# Side-chain changes in a minibinder against Drosophila TIM50-B

A binder at this site has two chemical tasks: it must cover exposed aromatic and aliphatic side chains, and it must supply hydrogen-bond partners for the polar backbone beside them. The target is the FCP1 homology domain of mitochondrial import inner membrane translocase subunit TIM50-B from Drosophila melanogaster. All structures and outcomes described here come from computation rather than measurement.

Target sequence: YVQPPYTLVLEIKDVLVHPDWTYETGWRFKKRPGVDVFLKECAKYFEIVVYTAEQGVTVFPLVDALDPNGCIMYRLVRDSTHFDGGHHVKNLDNLNRDLKRVVVVDWDRNSTKFHPSNSFSIPRWSGNDNDTTLFELTSFLSVL

Starting 63-residue minibinder: MSASSPDLERQNSTPEEYRALLARMNRIAALFFRANPGNEVARRLFDERVERIRRHFRRRHGQ

A model of the two together, with the target as the first chain:
């Protein structure tokens, strides 16, 4: 069976993780509540791609730690963005996918402004433990 | 292939269950579409899913 999957494009910083500092760990990335369930459930229905303005040296070790089960298929970093008007803007043409089957999740509408028809803006995560956004997003994406 | 949980159509076979399914789907989606009215791709995916559910219900009940 060969039918192209739907593609879910995710920002990582302030969508899935937030930088955090403690005496015990130093600088680390704190996981947004529900991120493990979110990745596992979405991988059943979507090809998951991370697309971020961060550089590969930061992103690749972070994704390896965040996603030990390999739910994330591809990782696009700063080199795949277009700098426009002070923003690193994502260009979905770099996916080589049918854009009618691509959904993008980010908090920053400036980073997705080339593709408003594909983009959902969700609340920027500040690191608060009582955030429920990924649980709600899991439910929503499951009915698409 | 559906982008969501398989067999929603099979699991909701009576007219009452069918209406409840569509109502639940609309409630789940409403928050995201209200905040993002311009996401035409996700709207199309959602509408196609609803139509597949309607078509399945019609076949099951001869309508």
């Amino acid at each position: 069976y060969v039918q192209p999957p739907y593609t879910l494009v995710l920002e990582i910083k302030d969508v899935l993780v937030h930088p955090d500092w403690t005496y015990e760990t130093g600088w680390r990335f704190k996981k947004r509540p529900g991120v493990d369930v979110f990745l596992k459930e979405c991988a059943k229905y979507f090809e998951i791609v991370v697309y971020t303005a961060e550089q590969g040296v930061t992103v690749f070790p972070l994704v390896d730690a965040l996603d030990p089960n390999g739910c994330i298929m591809y990782r696009l970093v700063r080199d795949s963005t277009h700098f426009d008007g002070g923003h690193h803007v994502k260009n979905l043409d770099n996916l080589n996918r049918d854009l009618k089957r691509v959904v993008v999740v980010d908090w920053d509408r400036n980073s997705t402004k080339f593709h408003p028809s594909n983009s959902f803006s969700i609340p920027r995560w500040s690191g608060n433990d009582n955030d429920t956004t990924l649980f709600e997003l899991t439910s929503f994406l499951s009915v698409l | 292939m559906s982008a969501s949980s398989p067999d929603l159509e099979r699991q909701n076979s009576t007219p009452e269950e069918y209406r409840a399914l569509l109502a639940r789907m609309n409630r789940i989606a409403a928050l995201f579409f209200r905040a993002n009215p311009g996401n035409e791709v996700a709207r199309r995916l959602f509408d196609e899913r609803v139509e597949r559910i309607r078509r399945h219900f019609r076949r099951r009940h001869g309508q």

Each mutant is made from, and compared with, the best design up to that point, called the parent sequence. All changes are in the binder.

## V41Y/R44Y/F46M

In binder helix 3, Val41 lies against target Lys100, Ser117 and Asn118, Arg44 hydrogen-bonds to the target's Lys100 backbone, and Phe46 covers target Val143 and Leu144. In this mutant, the predicted interaction is weakened, and the parent sequence stays.

Tyr41 bonds to the target backbone from Lys100 to Val102 but loses the backbone bond to Ser117. Tyr44 has no stable partner, and Met46 shifts to target Phe140 and Leu144. The losses may outweigh the new bonds, though no single change can be blamed.

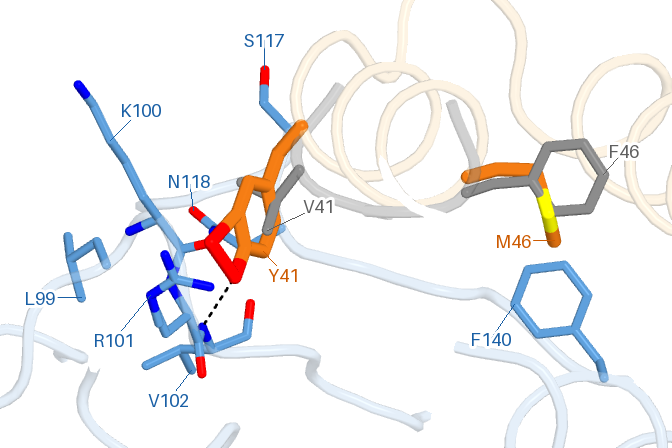
V41Y and F46M near target Leu99 to Val102, Ser117, Asn118 and Phe140, with old side chains gray, new ones orange and target residues blue. The close-ups each come from a single predicted structure, whose polar contacts are dashed; a bond that most other predictions lack is treated as absent in the text.

## P6A/R10Q/N12D/L31P

Binder Pro6, in helix 1, rests on target Tyr45, while binder Arg10, Asn12 and Leu31 make no lasting contact. Together, the changes render the binder far stickier in the prediction, and this mutant becomes the parent sequence.

None of the new residues holds the target steadily, so contacts do not explain the gain. An effect on the binder's own conformation is possible.

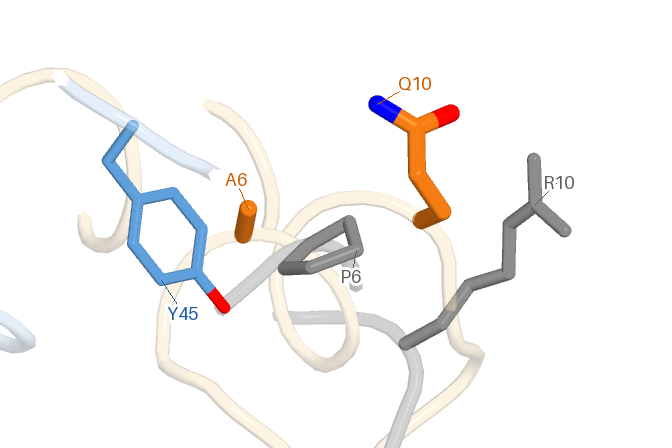
P6A and R10Q, with target Tyr45.

## G38N

Gly38, in the loop between binder helices 2 and 3, grazes target Pro116 and Ser117. G38N has essentially no effect on predicted binding and is not kept. Asn38 brushes the same residues just as lightly, which suggests room for a side chain but little for it to grip.

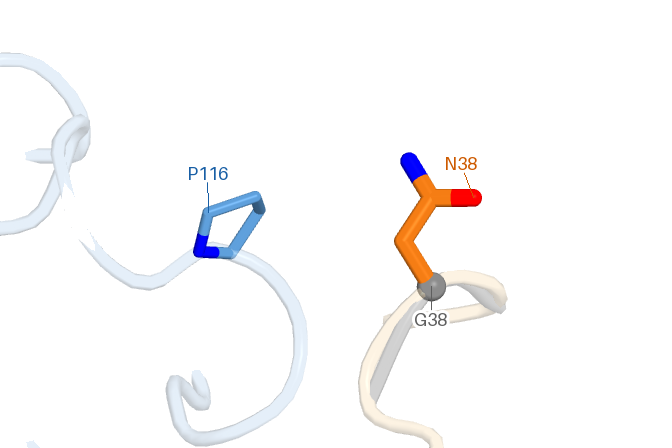
G38N beside target Pro116.

## S13Y

Ser13 sits in a binder loop without a stable target partner. The computed verdict on S13Y is slightly stabilizing for binding, and it joins the parent sequence. Tyr13 also stays off the target. Binder Ser5 now meets target Tyr45, so any benefit may be indirect.

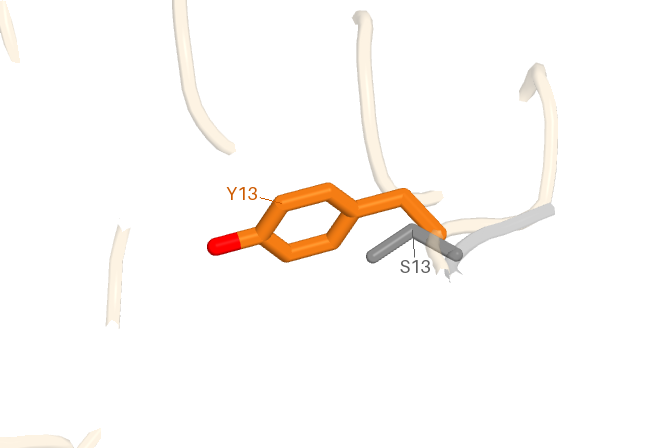
S13Y, with no target residue close enough to draw.

## Q11R/N26E/A35S/H56R

Of these binder positions, only Ala35 in helix 2 engages the target, through a backbone hydrogen bond to Arg109. Against the parent sequence, predicted binding is judged equivalent, and the changes are dropped.

Ser35 keeps the bond, as expected of a main-chain interaction. Binder Met1 picks up target contacts without evident benefit.

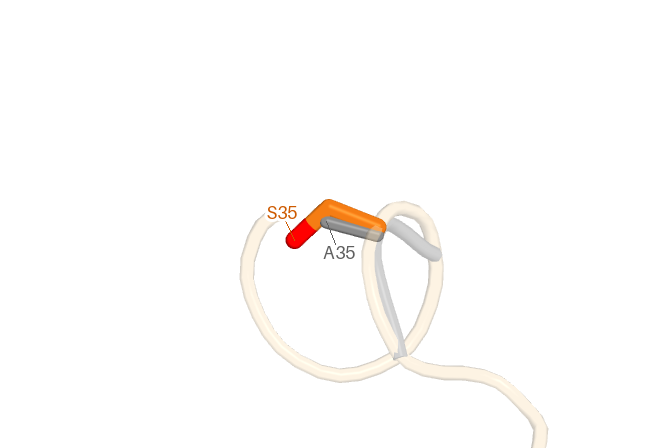
A35S, with no target residue within drawing range.

## A29M

Ala29, in binder helix 2, sits against target Phe140. In the A29M mutant, the predicted interaction is greatly weakened, so alanine stays.

Met29 reaches target Phe140, Val143 and Leu144, but binder Phe33 loses target Phe140 and binder Asn36 loses its bond to target Arg109. The longer side chain probably crowds a closely fitted surface and displaces its neighbours.

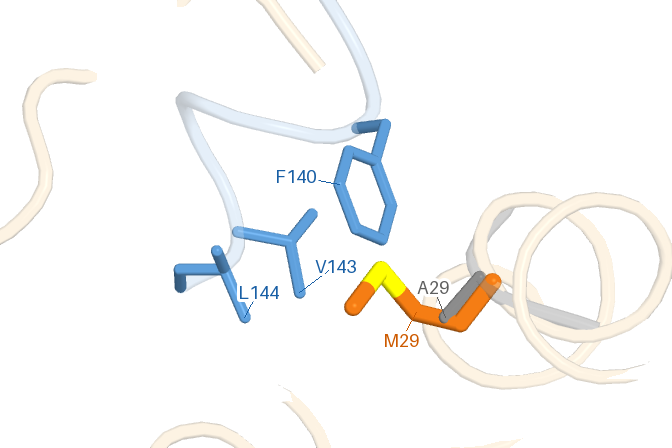
A29M with target Phe140, Val143 and Leu144.

## A6S

Binder Ala6 only skims target Tyr45. A6S leaves the modelled binder no more or less sticky and is not retained. Ser6 has no persistent contact, while binder Ser2 and Ala3 gain hydrogen bonds to target Lys44 and Tyr45. The N-terminus seems able to rearrange at little cost.

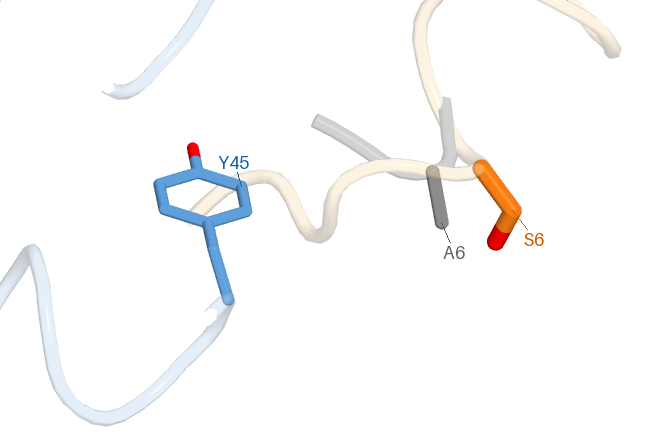
A6S near target Tyr45.

## N36T/G38W/N39T

In the loop after binder helix 2, Asn36 hydrogen-bonds to target Arg109 and the Ser121 backbone, and Asn39 to the backbone of target Asn118 and Ser119. Both lean on target Phe120, while binder Gly38 lightly meets target Pro116 and Ser117. The combination is predicted to be highly unfavorable and is discarded.

The binder can no longer be placed reliably, so new contacts cannot be assigned. Threonine lacks asparagine's amide and tryptophan adds bulk, and either could disrupt this loop.

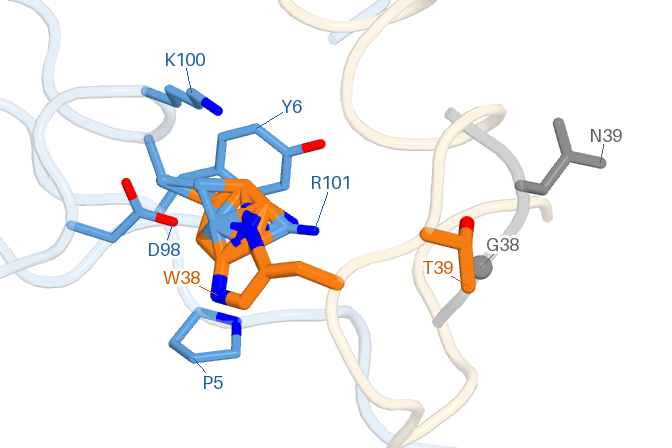
N39T and G38W, with the old binder overlaid on the new pose, near target Pro5, Tyr6, Asp98, Lys100 and Arg101.

## N26E/E40A/V41N/F46A

Binder Asn26 has no steady partner, Glu40 and Val41 form backbone bonds with target Ser117, and Phe46 covers target Val143 and Leu144. The computed verdict is strongly destabilizing for binding, and the parent sequence stands.

Both Ser117 bonds survive, and Asn41 adds bonds to the backbone of target Leu99, Lys100 and Val102. Ala46, however, hardly reaches target Leu144, and binder Asn36 and Asn39 lose hydrogen bonds. Reduced nonpolar cover is a plausible cause, since the earlier mutant replacing both Val41 and Phe46 also fares worse.

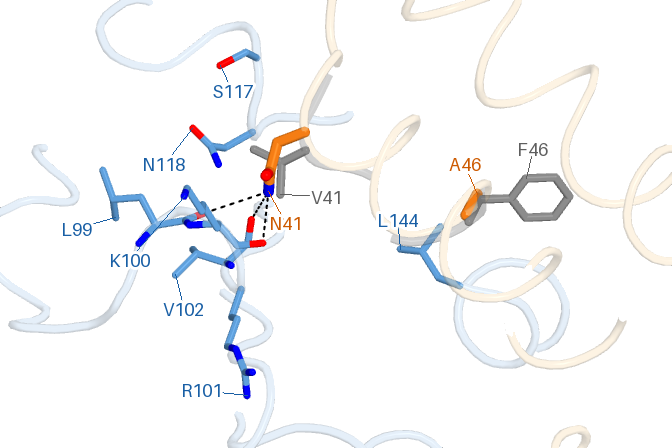
V41N and F46A with target Leu99 to Val102, Ser117, Asn118 and Leu144.

## E9D/A35S/F57Y

Binder Glu9 in helix 1 and Phe57 in helix 3 lack stable target contacts, and the Ala35 backbone bonds to target Arg109. Compared with the parent sequence, predicted binding is judged slightly better, and all three changes are carried forward.

Ser35 keeps the same bond, and Asp9 and Tyr57 add no contact, leaving the small gain unexplained.

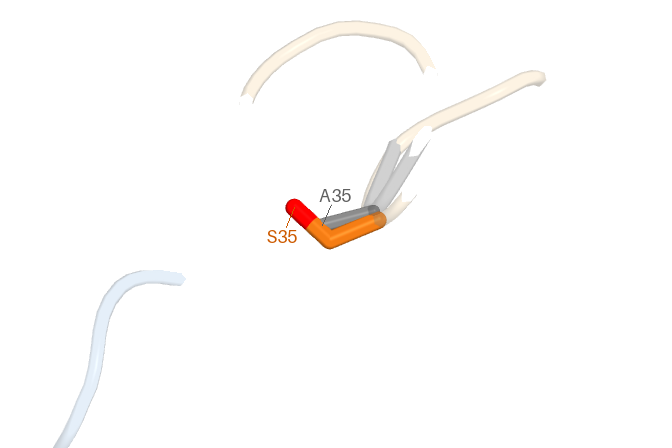
A35S, with no target residue near enough to show.

## A6M/E40Q/R49F

Binder Ala6 grazes target Tyr45, Glu40 pairs its backbone with target Ser117, and Arg49 in helix 3 rests on target Leu144. The predicted interaction is much weaker in this mutant, which is set aside.

Met6 engages target Lys44 and Tyr45, Gln40 keeps the backbone bond, and Phe49 covers target Val143 and Leu144. Meanwhile, binder Ser4 and Ser5 leave target Tyr45, and binder Phe33 leaves target Phe120. The larger nonpolar groups may shift the binder's seating, though the contacts alone do not establish this.

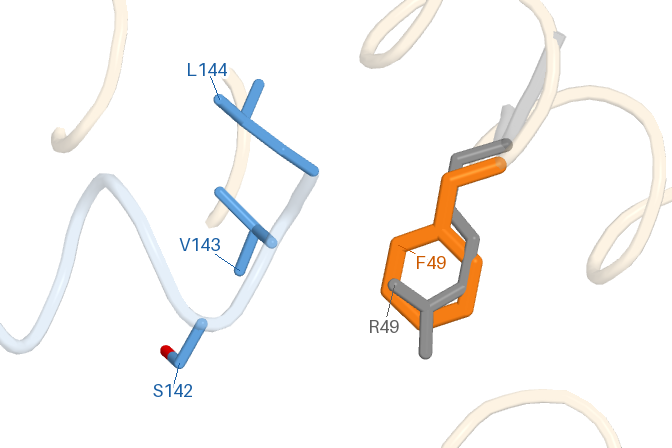
R49F with target Ser142, Val143 and Leu144.

## S5Y/F32I/F33Y/N36Q

Binder Ser5 meets target Tyr45. In helix 2, Phe32 covers target Glu136, Leu137 and Phe140, and Phe33 spans target Phe120 and Phe140. Nearby, binder Asn36 bonds to target Arg109 and Ser121. The changes make the modelled binder far less sticky and are rejected.

Tyr5 extends to target Ser142 and Val143, and Ile32 touches target Phe120 and Phe140. Tyr33 disengages, however, and Gln36 merely rests on target Arg109. Poorer aromatic packing and lost hydrogen bonds probably both contribute.

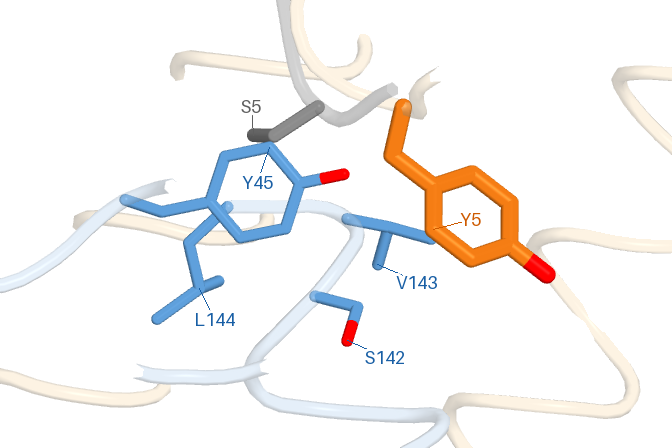
S5Y with target Tyr45, Ser142, Val143 and Leu144.

## A3F/F32V/N36V/R49W

Binder Ala3 skims target Tyr45, Phe32 covers the target helix around Phe140, Asn36 bonds to target Arg109 and Ser121, and Arg49 touches target Leu144. This set is strongly unfavorable for predicted binding and is not adopted.

No dependable bound arrangement emerges. Valine offers neither an aromatic ring nor an amide, which may explain the loss. Every mutant replacing Asn36 fares far worse, although none isolates that change.

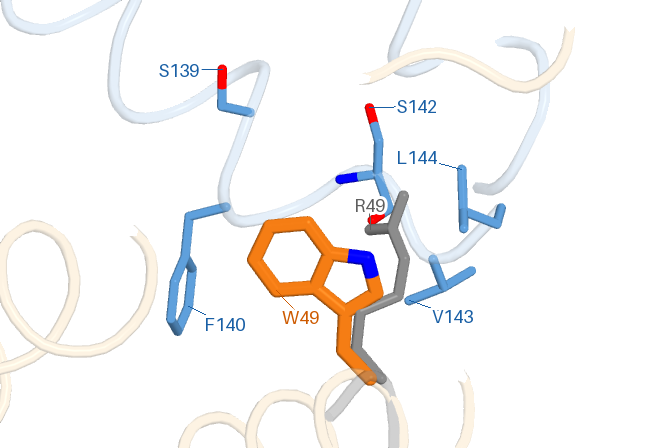
R49W, with the old binder superposed on the new pose, near target Ser139, Phe140 and Ser142 to Leu144.

## Q10K/Y13S/E40R

Binder Gln10 and Tyr13 have no lasting target contact, and Glu40 bonds through its backbone to target Ser117. The computed verdict is neutral for binding, so the parent sequence remains.

Arg40 preserves the bond despite the charge reversal, presumably because only the main chain is involved. Binder Phe33 loses target Phe120 here too, so that loss need not be costly. Tolerance of Ser13 fits a small contribution from Tyr13.

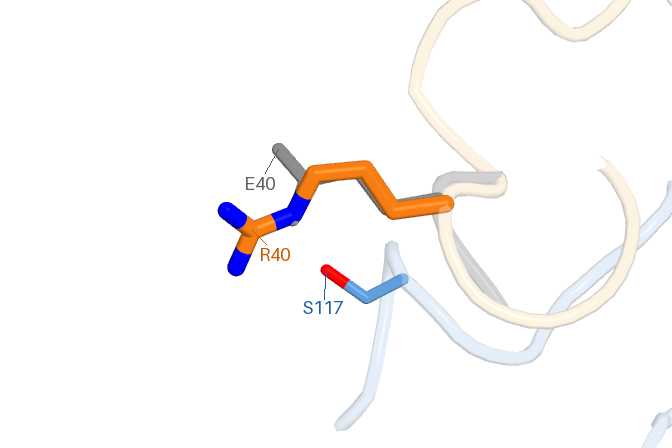
E40R beside target Ser117.

## A6P/D7N/D9E/Q10K

Among these binder helix 1 residues, only Ala6 approaches the target, at Tyr45. Predicted binding is judged equivalent to that of the parent sequence, which is kept.

None of the new residues makes a steady contact. Pro6 returns without a net penalty, which suggests that its removal does not alone explain the earlier large gain.

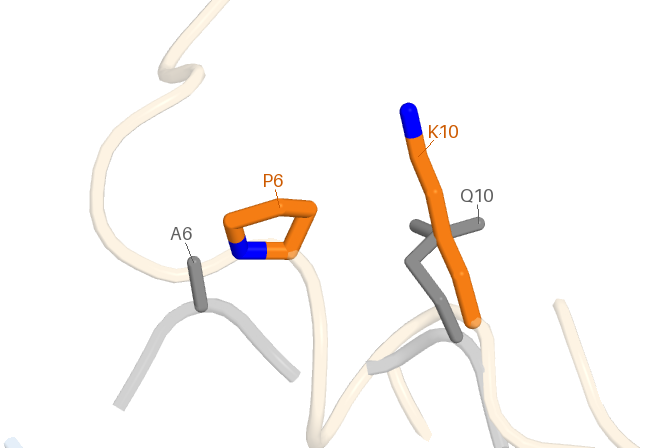
A6P and Q10K, with no target residue close enough to draw.

## Q10K/Y18K/E40R/Y57F

Binder Gln10, Tyr18 and Tyr57 lack steady target partners, while Glu40 has its backbone bond to target Ser117. In this mutant, the predicted interaction is weakened, and the changes are dropped.

Arg40 retains the bond and the others stay off the target, so direct contacts offer no explanation. Because Q10K and E40R are tolerated in an earlier mutant, Y18K or Y57F is the likelier cause, perhaps through packing within the binder.

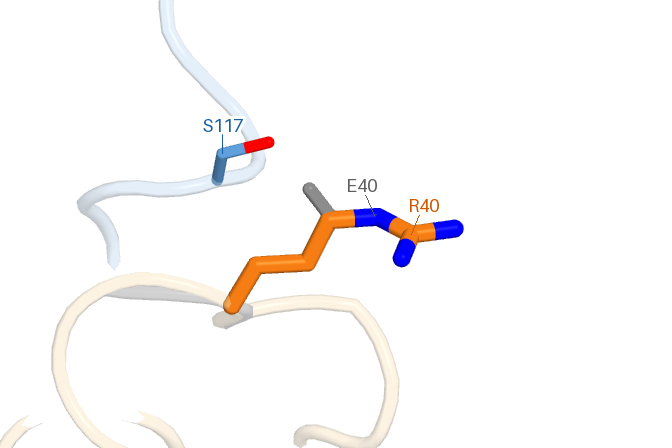
E40R with target Ser117.

## S4F

Ser4, near the binder's N-terminus, lies against target Tyr45. S4F leaves the binder about as sticky in the prediction and is not kept. Phe4 moves to target Val143 and forms a backbone bond to target Ser142, apparently trading one peripheral contact for another.

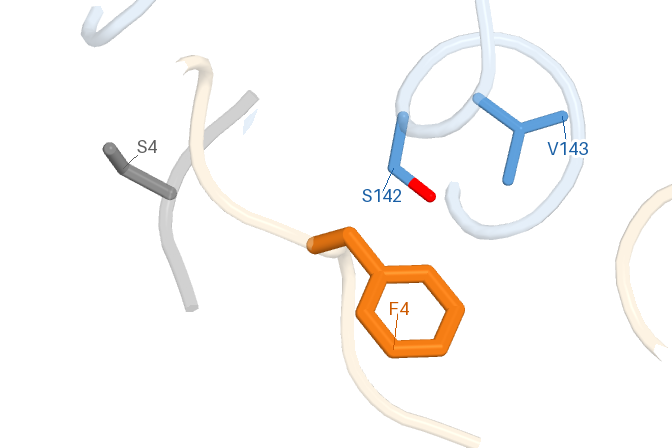
S4F, with the old binder overlaid on the new pose, near target Ser142 and Val143.

## The final design and what the target favors

The best design carries P6A/E9D/R10Q/N12D/S13Y/L31P/A35S/F57Y. Its predicted binding is far better than that of the starting design, and its interface is modelled with confidence.

Final sequence: MSASSADLDQQDYTPEEYRALLARMNRIAAPFFRSNPGNEVARRLFDERVERIRRHYRRRHGQ

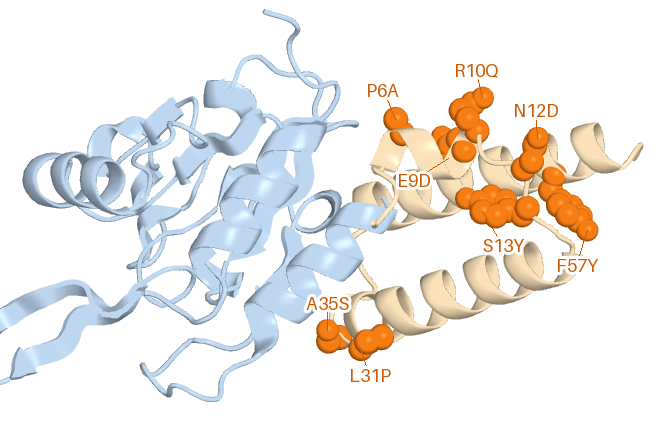
The final complex, with the target pale blue, the binder pale orange and side chains that differ from the start as orange spheres.

The predictions favor keeping the original core of the interface, since the gains come with changes that add no direct contact of their own. Binder Met25, Ile28, Phe32 and Phe33 provide a nonpolar face for target Phe120, Leu137, Phe140 and Val143, with a small alanine at position 29. In helix 3, Val41 fits beside target Lys100, Ala42 meets target Phe120, and Phe46 covers target Val143 and Leu144. The short amides of binder Asn36 and Asn39 bond to target Arg109 and the backbone at Asn118, Ser119 and Ser121, while binder Arg44 bonds to the target's Lys100 backbone.

Binder position 40 and much of the N-terminal region appear more tolerant. The predictions disfavor bulk at position 29 and, on the evidence of combined changes only, replacing the loop asparagines, Val41 or the interface phenylalanines, or placing a large aromatic at position 49. Extra contacts at the edge do not appear to compensate for disturbing this core.